# Nanobody replacements against a bacterial SRPBCC protein

The target was a bacterial ligand-binding SRPBCC domain-containing protein, possibly a single domain of it.

Target sequence: MKRKTVIKTSFFPASKEIIFSHLKELKTLQYVAAPMATFSPLTGAENIVWQKNHDFVFRFKLFGFLPFGVHKIHVVEFDETTYEIYTNETNTHVKVWNHRIILKSTEGGRTQYTDQVEIYAGWKTPFVYLWAEYFYEHRQKRWITLLQHSTKQEV

Starting nanobody, numbered sequentially along the chain: QVQLVESGGGSVQAGGSLRLSCAASGQSGSLDILGWFRQAPGKEREGVAALFSPSNAPYYADSVKGRFTVSLDNAKNTVYLQMNSLKPEDTALYYCAAESLSNPTRGRGGEYAYWGQGTQVTVSA

All structures and effects on binding described here were computed, not measured.

## Contacts across the CDR loops

Step 1 changed the binder's isoleucine 33 to tryptophan and arginine 106 to lysine. In CDR1, Ile33 had rested against target Met36 and Phe63; in CDR3, Arg106 had touched target Tyr31 and His149. The variant was predicted to bind far more weakly than the starting design, which remained the reference. No reliable binding geometry emerged. Tryptophan may have been too bulky, but the lysine could also have contributed.

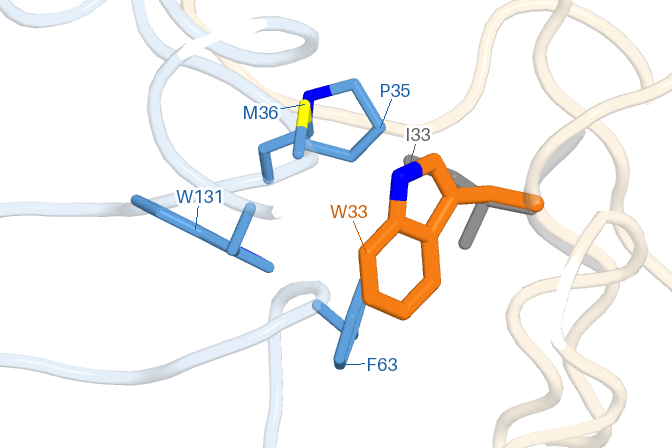
Isoleucine 33 to tryptophan, superimposed near target Pro35, Met36, Phe63 and Trp131, with the old side chain gray, the new one orange and target residues blue. The close-ups each come from a single predicted structure, whose polar contacts are dashed; the description keeps to bonds found in a majority of the models.

Step 2 took alanine 57 to serine, at a CDR2 position without lasting target contact. Predicted binding was essentially unchanged, and the reference stood. The added hydroxyl found no partner on the target.

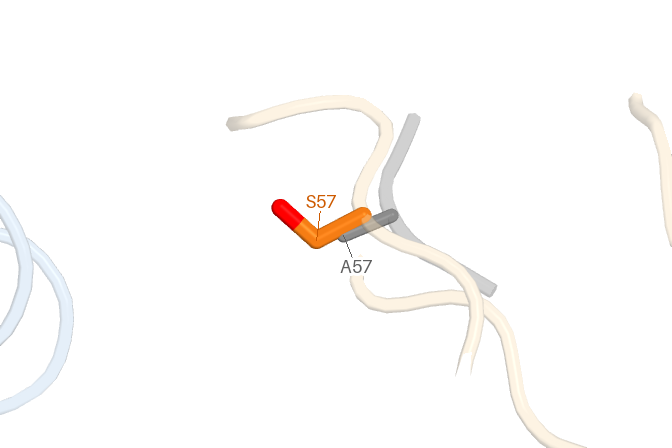
Alanine 57 to serine, with no target residue close enough to draw.

In step 3, asparagine 103 to histidine altered a CDR3 residue that likewise had no regular contact. The variant came out level in the prediction and was not kept. Histidine also stayed clear of the target.

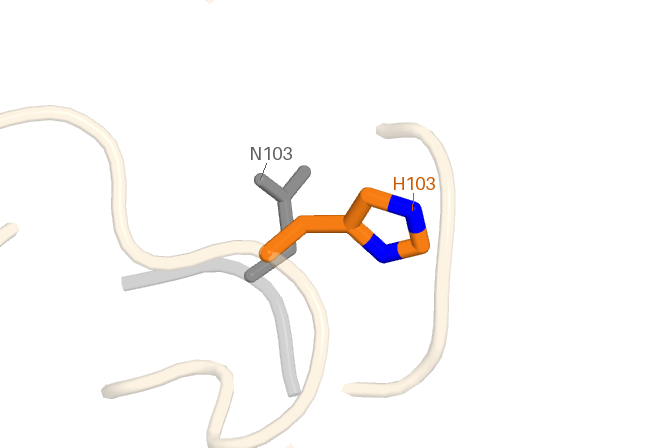
Asparagine 103 to histidine, with no target residue in range.

Step 4 combined tyrosine 59 to valine with glycine 107 to leucine. Tyr59, in CDR2, had lain against target Phe63 and Leu66, while Gly107 had grazed target Tyr31 and Arg142. The pair was computed to be strongly unfavorable and was dropped. The binder had no dependable placement, perhaps because valine lacked the ring's reach or because leucine strained CDR3.

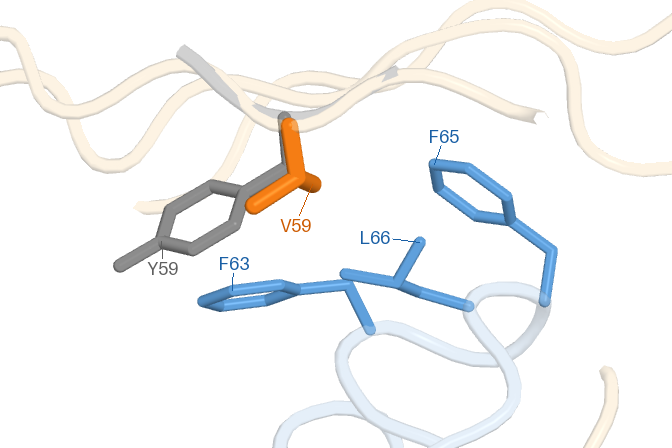
Tyrosine 59 to valine, superimposed near target Phe63, Phe65 and Leu66.

## The helical face

Step 5 changed serine 55 to isoleucine in CDR2, where the serine had made no persistent contact. This design was predicted to bind more tightly and became the reference. Ile55 just reached target Leu130, so it probably extended the hydrophobic contact along that helix.

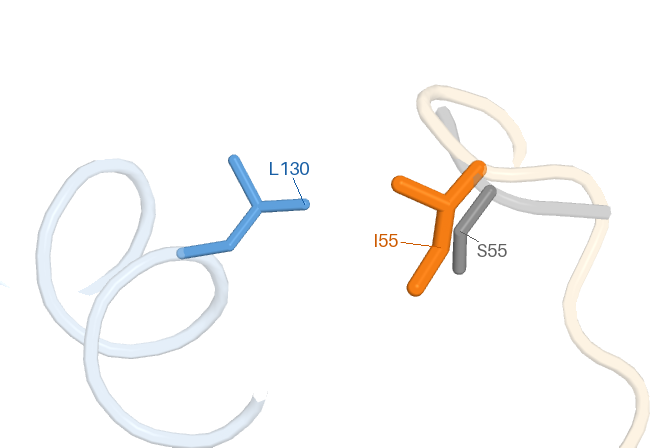
Serine 55 to isoleucine, beside target Leu130.

Step 6 paired leucine 101 to phenylalanine with proline 104 to phenylalanine. Leu101 had contacted target Met36, Tyr134 and His138; Pro104 had leaned on target Lys141 and made a backbone hydrogen bond to target Thr145. The variant came out behind in the prediction and was set aside. Phe101 kept the same partners, but Phe104 only brushed Thr145. Losing proline's contacts and rigidity was a plausible cause, though neither replacement was tried alone.

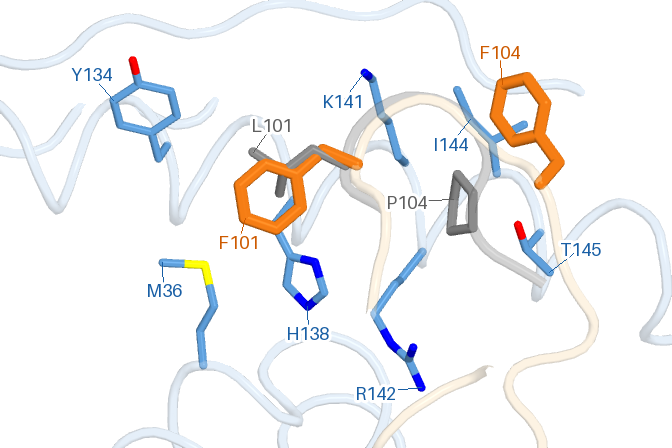
Leucine 101 to phenylalanine and proline 104 to phenylalanine, near target Met36, Tyr134, His138, Lys141 and Thr145.

## Around target Phe63

Step 7 made two replacements, isoleucine 33 to alanine and tyrosine 112 to tryptophan. Ile33 had touched target Pro35, Met36 and Phe63. Tyr112, in CDR3, had sat against target Pro35 and Phe63 and hydrogen-bonded to the latter's backbone. Much weaker binding was predicted, so the reference held. The complex had no well-defined arrangement. Alanine may have left a gap, and tryptophan could not present tyrosine's hydroxyl.

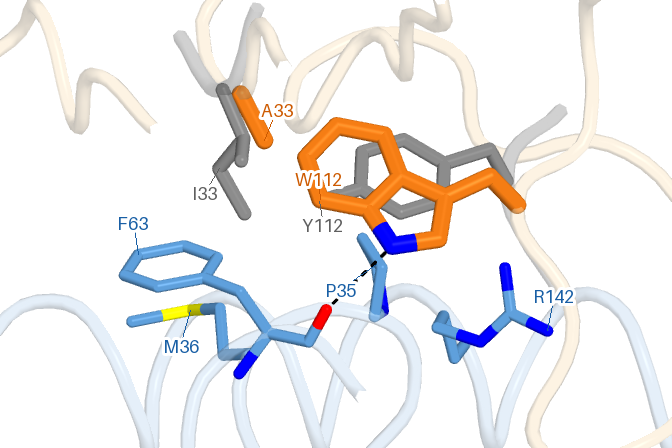
Tyrosine 112 to tryptophan and isoleucine 33 to alanine, near target Pro35, Met36, Phe63 and Arg142.

Step 8 tested tyrosine 112 to alanine alone, removing the side chain that had met target Pro35 and Phe63. It came out far behind in the prediction and was discarded. The binder's position became uncertain, suggesting that Tyr112 was an anchor, through its ring, its hydrogen bond or both.

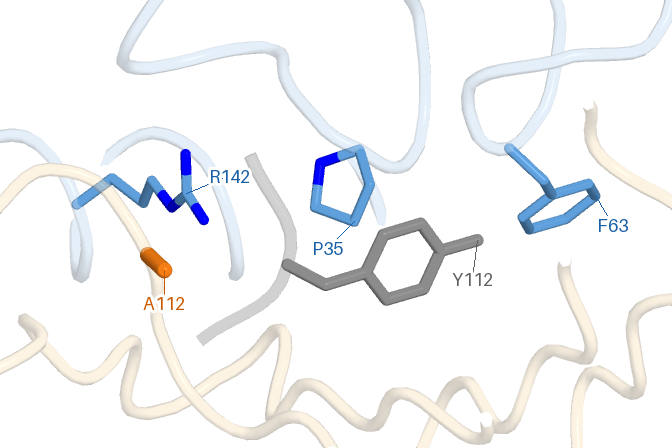
Tyrosine 112 to alanine, superimposed near target Pro35, Phe63 and Arg142.

Step 9 joined phenylalanine 52 to tyrosine with tyrosine 112 to glycine. Phe52, in CDR2, had nestled among target Met36, Phe63 and Tyr134, and Tyr112 had held the contacts just described. The combination was computed to be highly unfavorable and was not adopted. Again no trustworthy complex formed. Given step 8, losing Tyr112 could have been enough, leaving the effect of Tyr52 unknown.

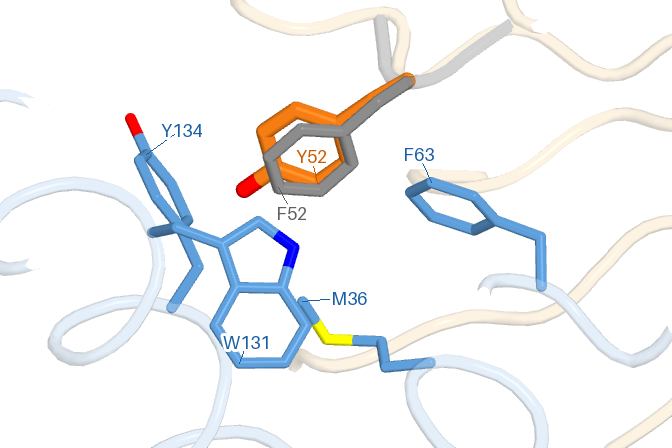
Phenylalanine 52 to tyrosine, superimposed near target Met36, Phe63, Trp131 and Tyr134.

Step 10 changed tyrosine 59 to histidine and glutamate 99 to arginine. Tyr59 had contacted target Phe63 and Leu66; Glu99, in CDR3, had touched target Pro35 and formed a salt bridge with target Arg142. The variant was predicted to bind more weakly and was left behind. His59 met target Leu62 and Phe63, while Arg99 put a positive charge beside Arg142. Binder Tyr112 also slid from target Pro35 and Phe63 onto Phe65. Repulsion was a likely contributor, although the histidine could have shared the cost.

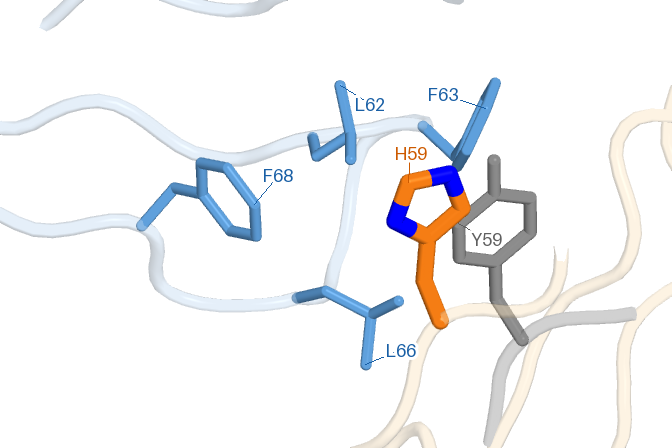
Tyrosine 59 to histidine, near target Leu62, Phe63, Leu66 and Phe68.

## CDR3 near target Pro35 and Arg142

Step 11 took arginine 108 to tyrosine, at a position that had no stable target contact. The result was predicted to bind far more tightly and became the reference. Tyr108 lightly touched target Ala34 and Arg142, and the whole binder shifted. Its Ile55, Leu101 and Tyr112 gained target Tyr134, Pro35 and Phe65, respectively, while contacts with target Met36, Leu66 and Lys141 were given up by Ile33, Tyr59 and Pro104. Exchanging a positive charge for a ring near Arg142 may have allowed a better overall fit.

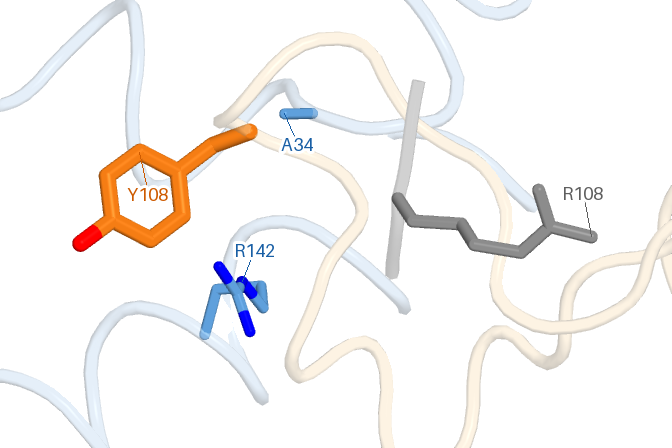
Arginine 108 to tyrosine, superimposed beside target Ala34 and Arg142.

Step 12 combined asparagine 103 to aspartate with glycine 107 to asparagine. Asn103 had lacked a regular partner, and Gly107 had skimmed target Pro35. The pair came out ahead in the prediction, giving a new reference. Neither new residue held a target contact, but binder Pro104 regained target Lys141 and made a backbone hydrogen bond to Arg142, and binder Thr105 reached target Thr145. Some contacts with target Pro35 and His138 lapsed. The loop may have settled differently, or the negative charge may have suited this basic helix; neither replacement could be credited alone.

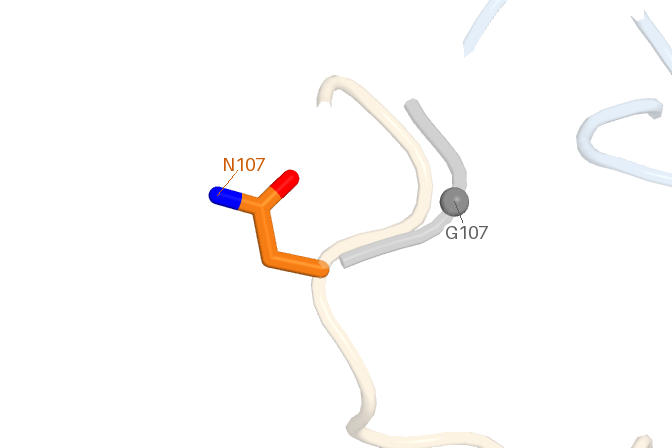
Glycine 107 to asparagine, superimposed, with no target residue close enough to draw.

Step 13 changed leucine 101 to isoleucine, where leucine had rested on target Pro35 and Met36. The prediction showed no real difference, so leucine stayed. Ile101 kept both partners and added target His138, suggesting that either hydrophobic shape fitted.

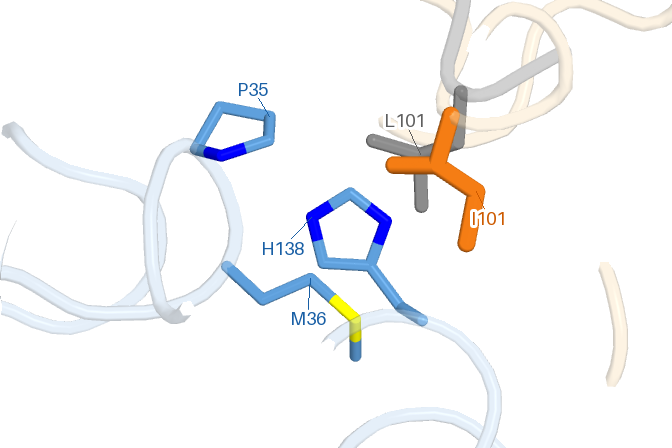
Leucine 101 to isoleucine, near target Pro35, Met36 and His138.

## The hydrophobic patch and its surroundings

Step 14 paired isoleucine 33 to leucine with arginine 106 to serine. Ile33 had touched target Phe63, and Arg106 had made a backbone hydrogen bond to target Arg142. The variant fell far behind in the prediction and was dropped. It had no convincing docked position. Serine could in principle keep a backbone bond, so the contacts alone did not explain a loss this large.

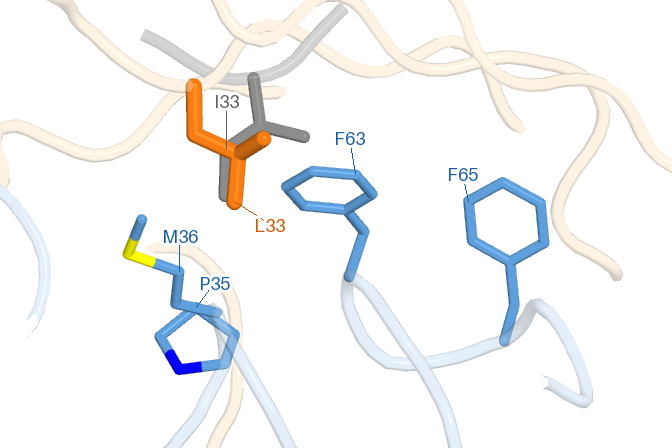
Isoleucine 33 to leucine, near target Pro35, Met36, Phe63 and Phe65.

Step 15 changed tyrosine 59 to aspartate and tyrosine 108 to phenylalanine. Tyr59 had lain against target Leu62 and Phe63, and Tyr108 against target Ala34, Pro35 and Arg142. This was computed to be very unfavorable, and the reference stood. Phe108 kept its partners and added target His138, whereas Asp59 touched only target Leu66. Putting a charge in place of a ring on a hydrophobic surface seemed the likelier cause, though this was not isolated.

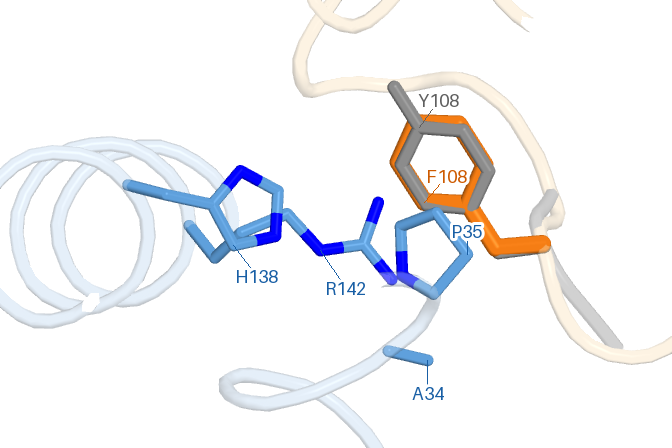
Tyrosine 108 to phenylalanine, near target Ala34, Pro35, His138 and Arg142.

Step 16 took glycine 35 to histidine in CDR1, where glycine had grazed target Phe65. Weaker binding was predicted, and glycine was retained. His35 pressed against target Phe65 and Leu66, but binder Ala50 lost target Phe63 and Phe65. The new ring probably filled space the target needed for a close approach.

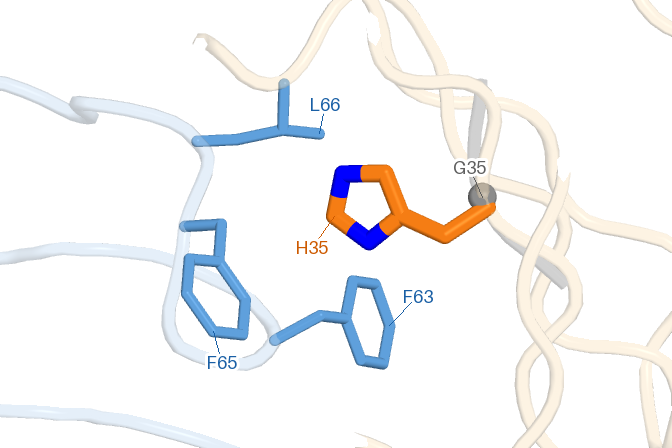
Glycine 35 to histidine, near target Phe63, Phe65 and Leu66.

Step 17 shortened isoleucine 33 to valine, at its contact with target Phe63. The replacement was computed to be unfavorable and was not kept. Val33 still touched Phe63, but presumably filled the space less completely.

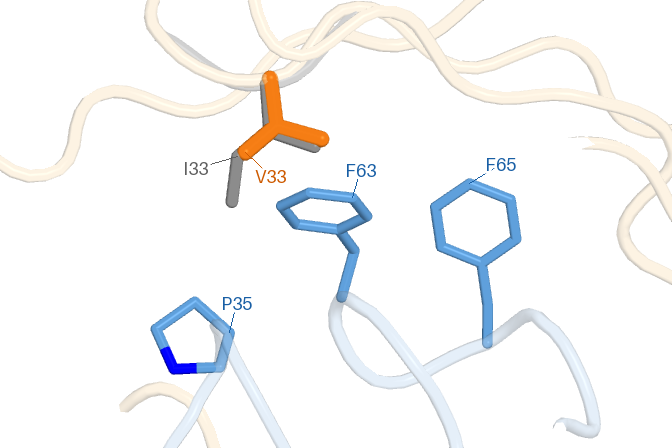
Isoleucine 33 to valine, near target Pro35, Phe63 and Phe65.

Step 18 combined serine 53 to threonine with proline 58 to alanine, both at CDR2 positions without sustained target contact. Predicted binding was about the same, and the reference was unchanged. Neither new side chain engaged the target.

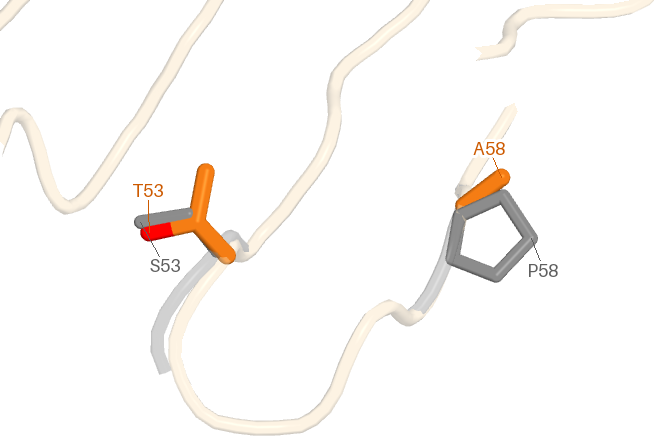
Serine 53 to threonine and proline 58 to alanine, with no target residue in range.

## What the target asked of a binder

The best design was the reference from step 12, carrying Ile55, Asp103, Asn107 and Tyr108. It was predicted to bind far more tightly than the start, with a confidently modelled interface.

Final sequence: QVQLVESGGGSVQAGGSLRLSCAASGQSGSLDILGWFRQAPGKEREGVAALFSPINAPYYADSVKGRFTVSLDNAKNTVYLQMNSLKPEDTALYYCAAESLSDPTRNYGGEYAYWGQGTQVTVSA

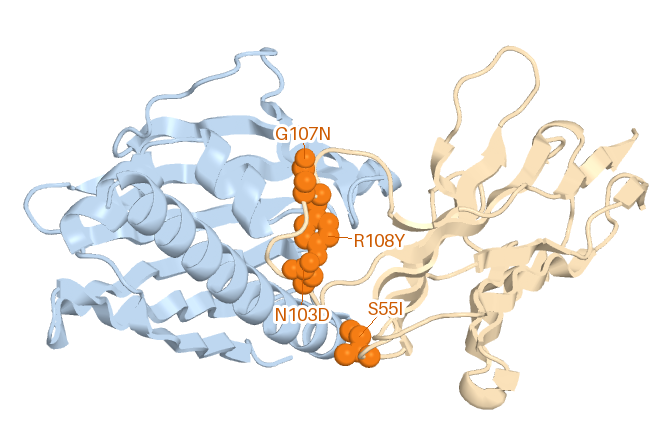
The final complex, with the target pale blue, the binder pale orange and side chains that differ from the start as orange spheres.

The predictions favored hydrophobic and aromatic cover for target Leu62, Phe63 and Phe65, supplied by binder Ile33, Phe37, Ala50, Phe52, Tyr59 and Tyr112. Single replacements supported isoleucine over valine at 33, glycine over histidine at 35, and keeping Tyr112, with its hydrogen bond to the target backbone.

On the helix bearing target Leu130, Trp131 and Tyr134, they favored hydrophobic Ile55 alongside binder Phe52 and Pro54. In CDR3, they favored leucine or isoleucine at 101 against target Pro35 and Met36, and tyrosine at 108 against target Ala34, Pro35 and Arg142. Binder residues 104 to 106 followed target Lys141, Arg142 and Thr145, partly through backbone hydrogen bonds.

The predictions argued against crowding target Phe65, shrinking the side chains around Phe63, and placing arginine at binder position 108 near target Arg142. On the less certain evidence of paired replacements, they also discouraged arginine at binder position 99 and giving up Tyr59 or Pro104.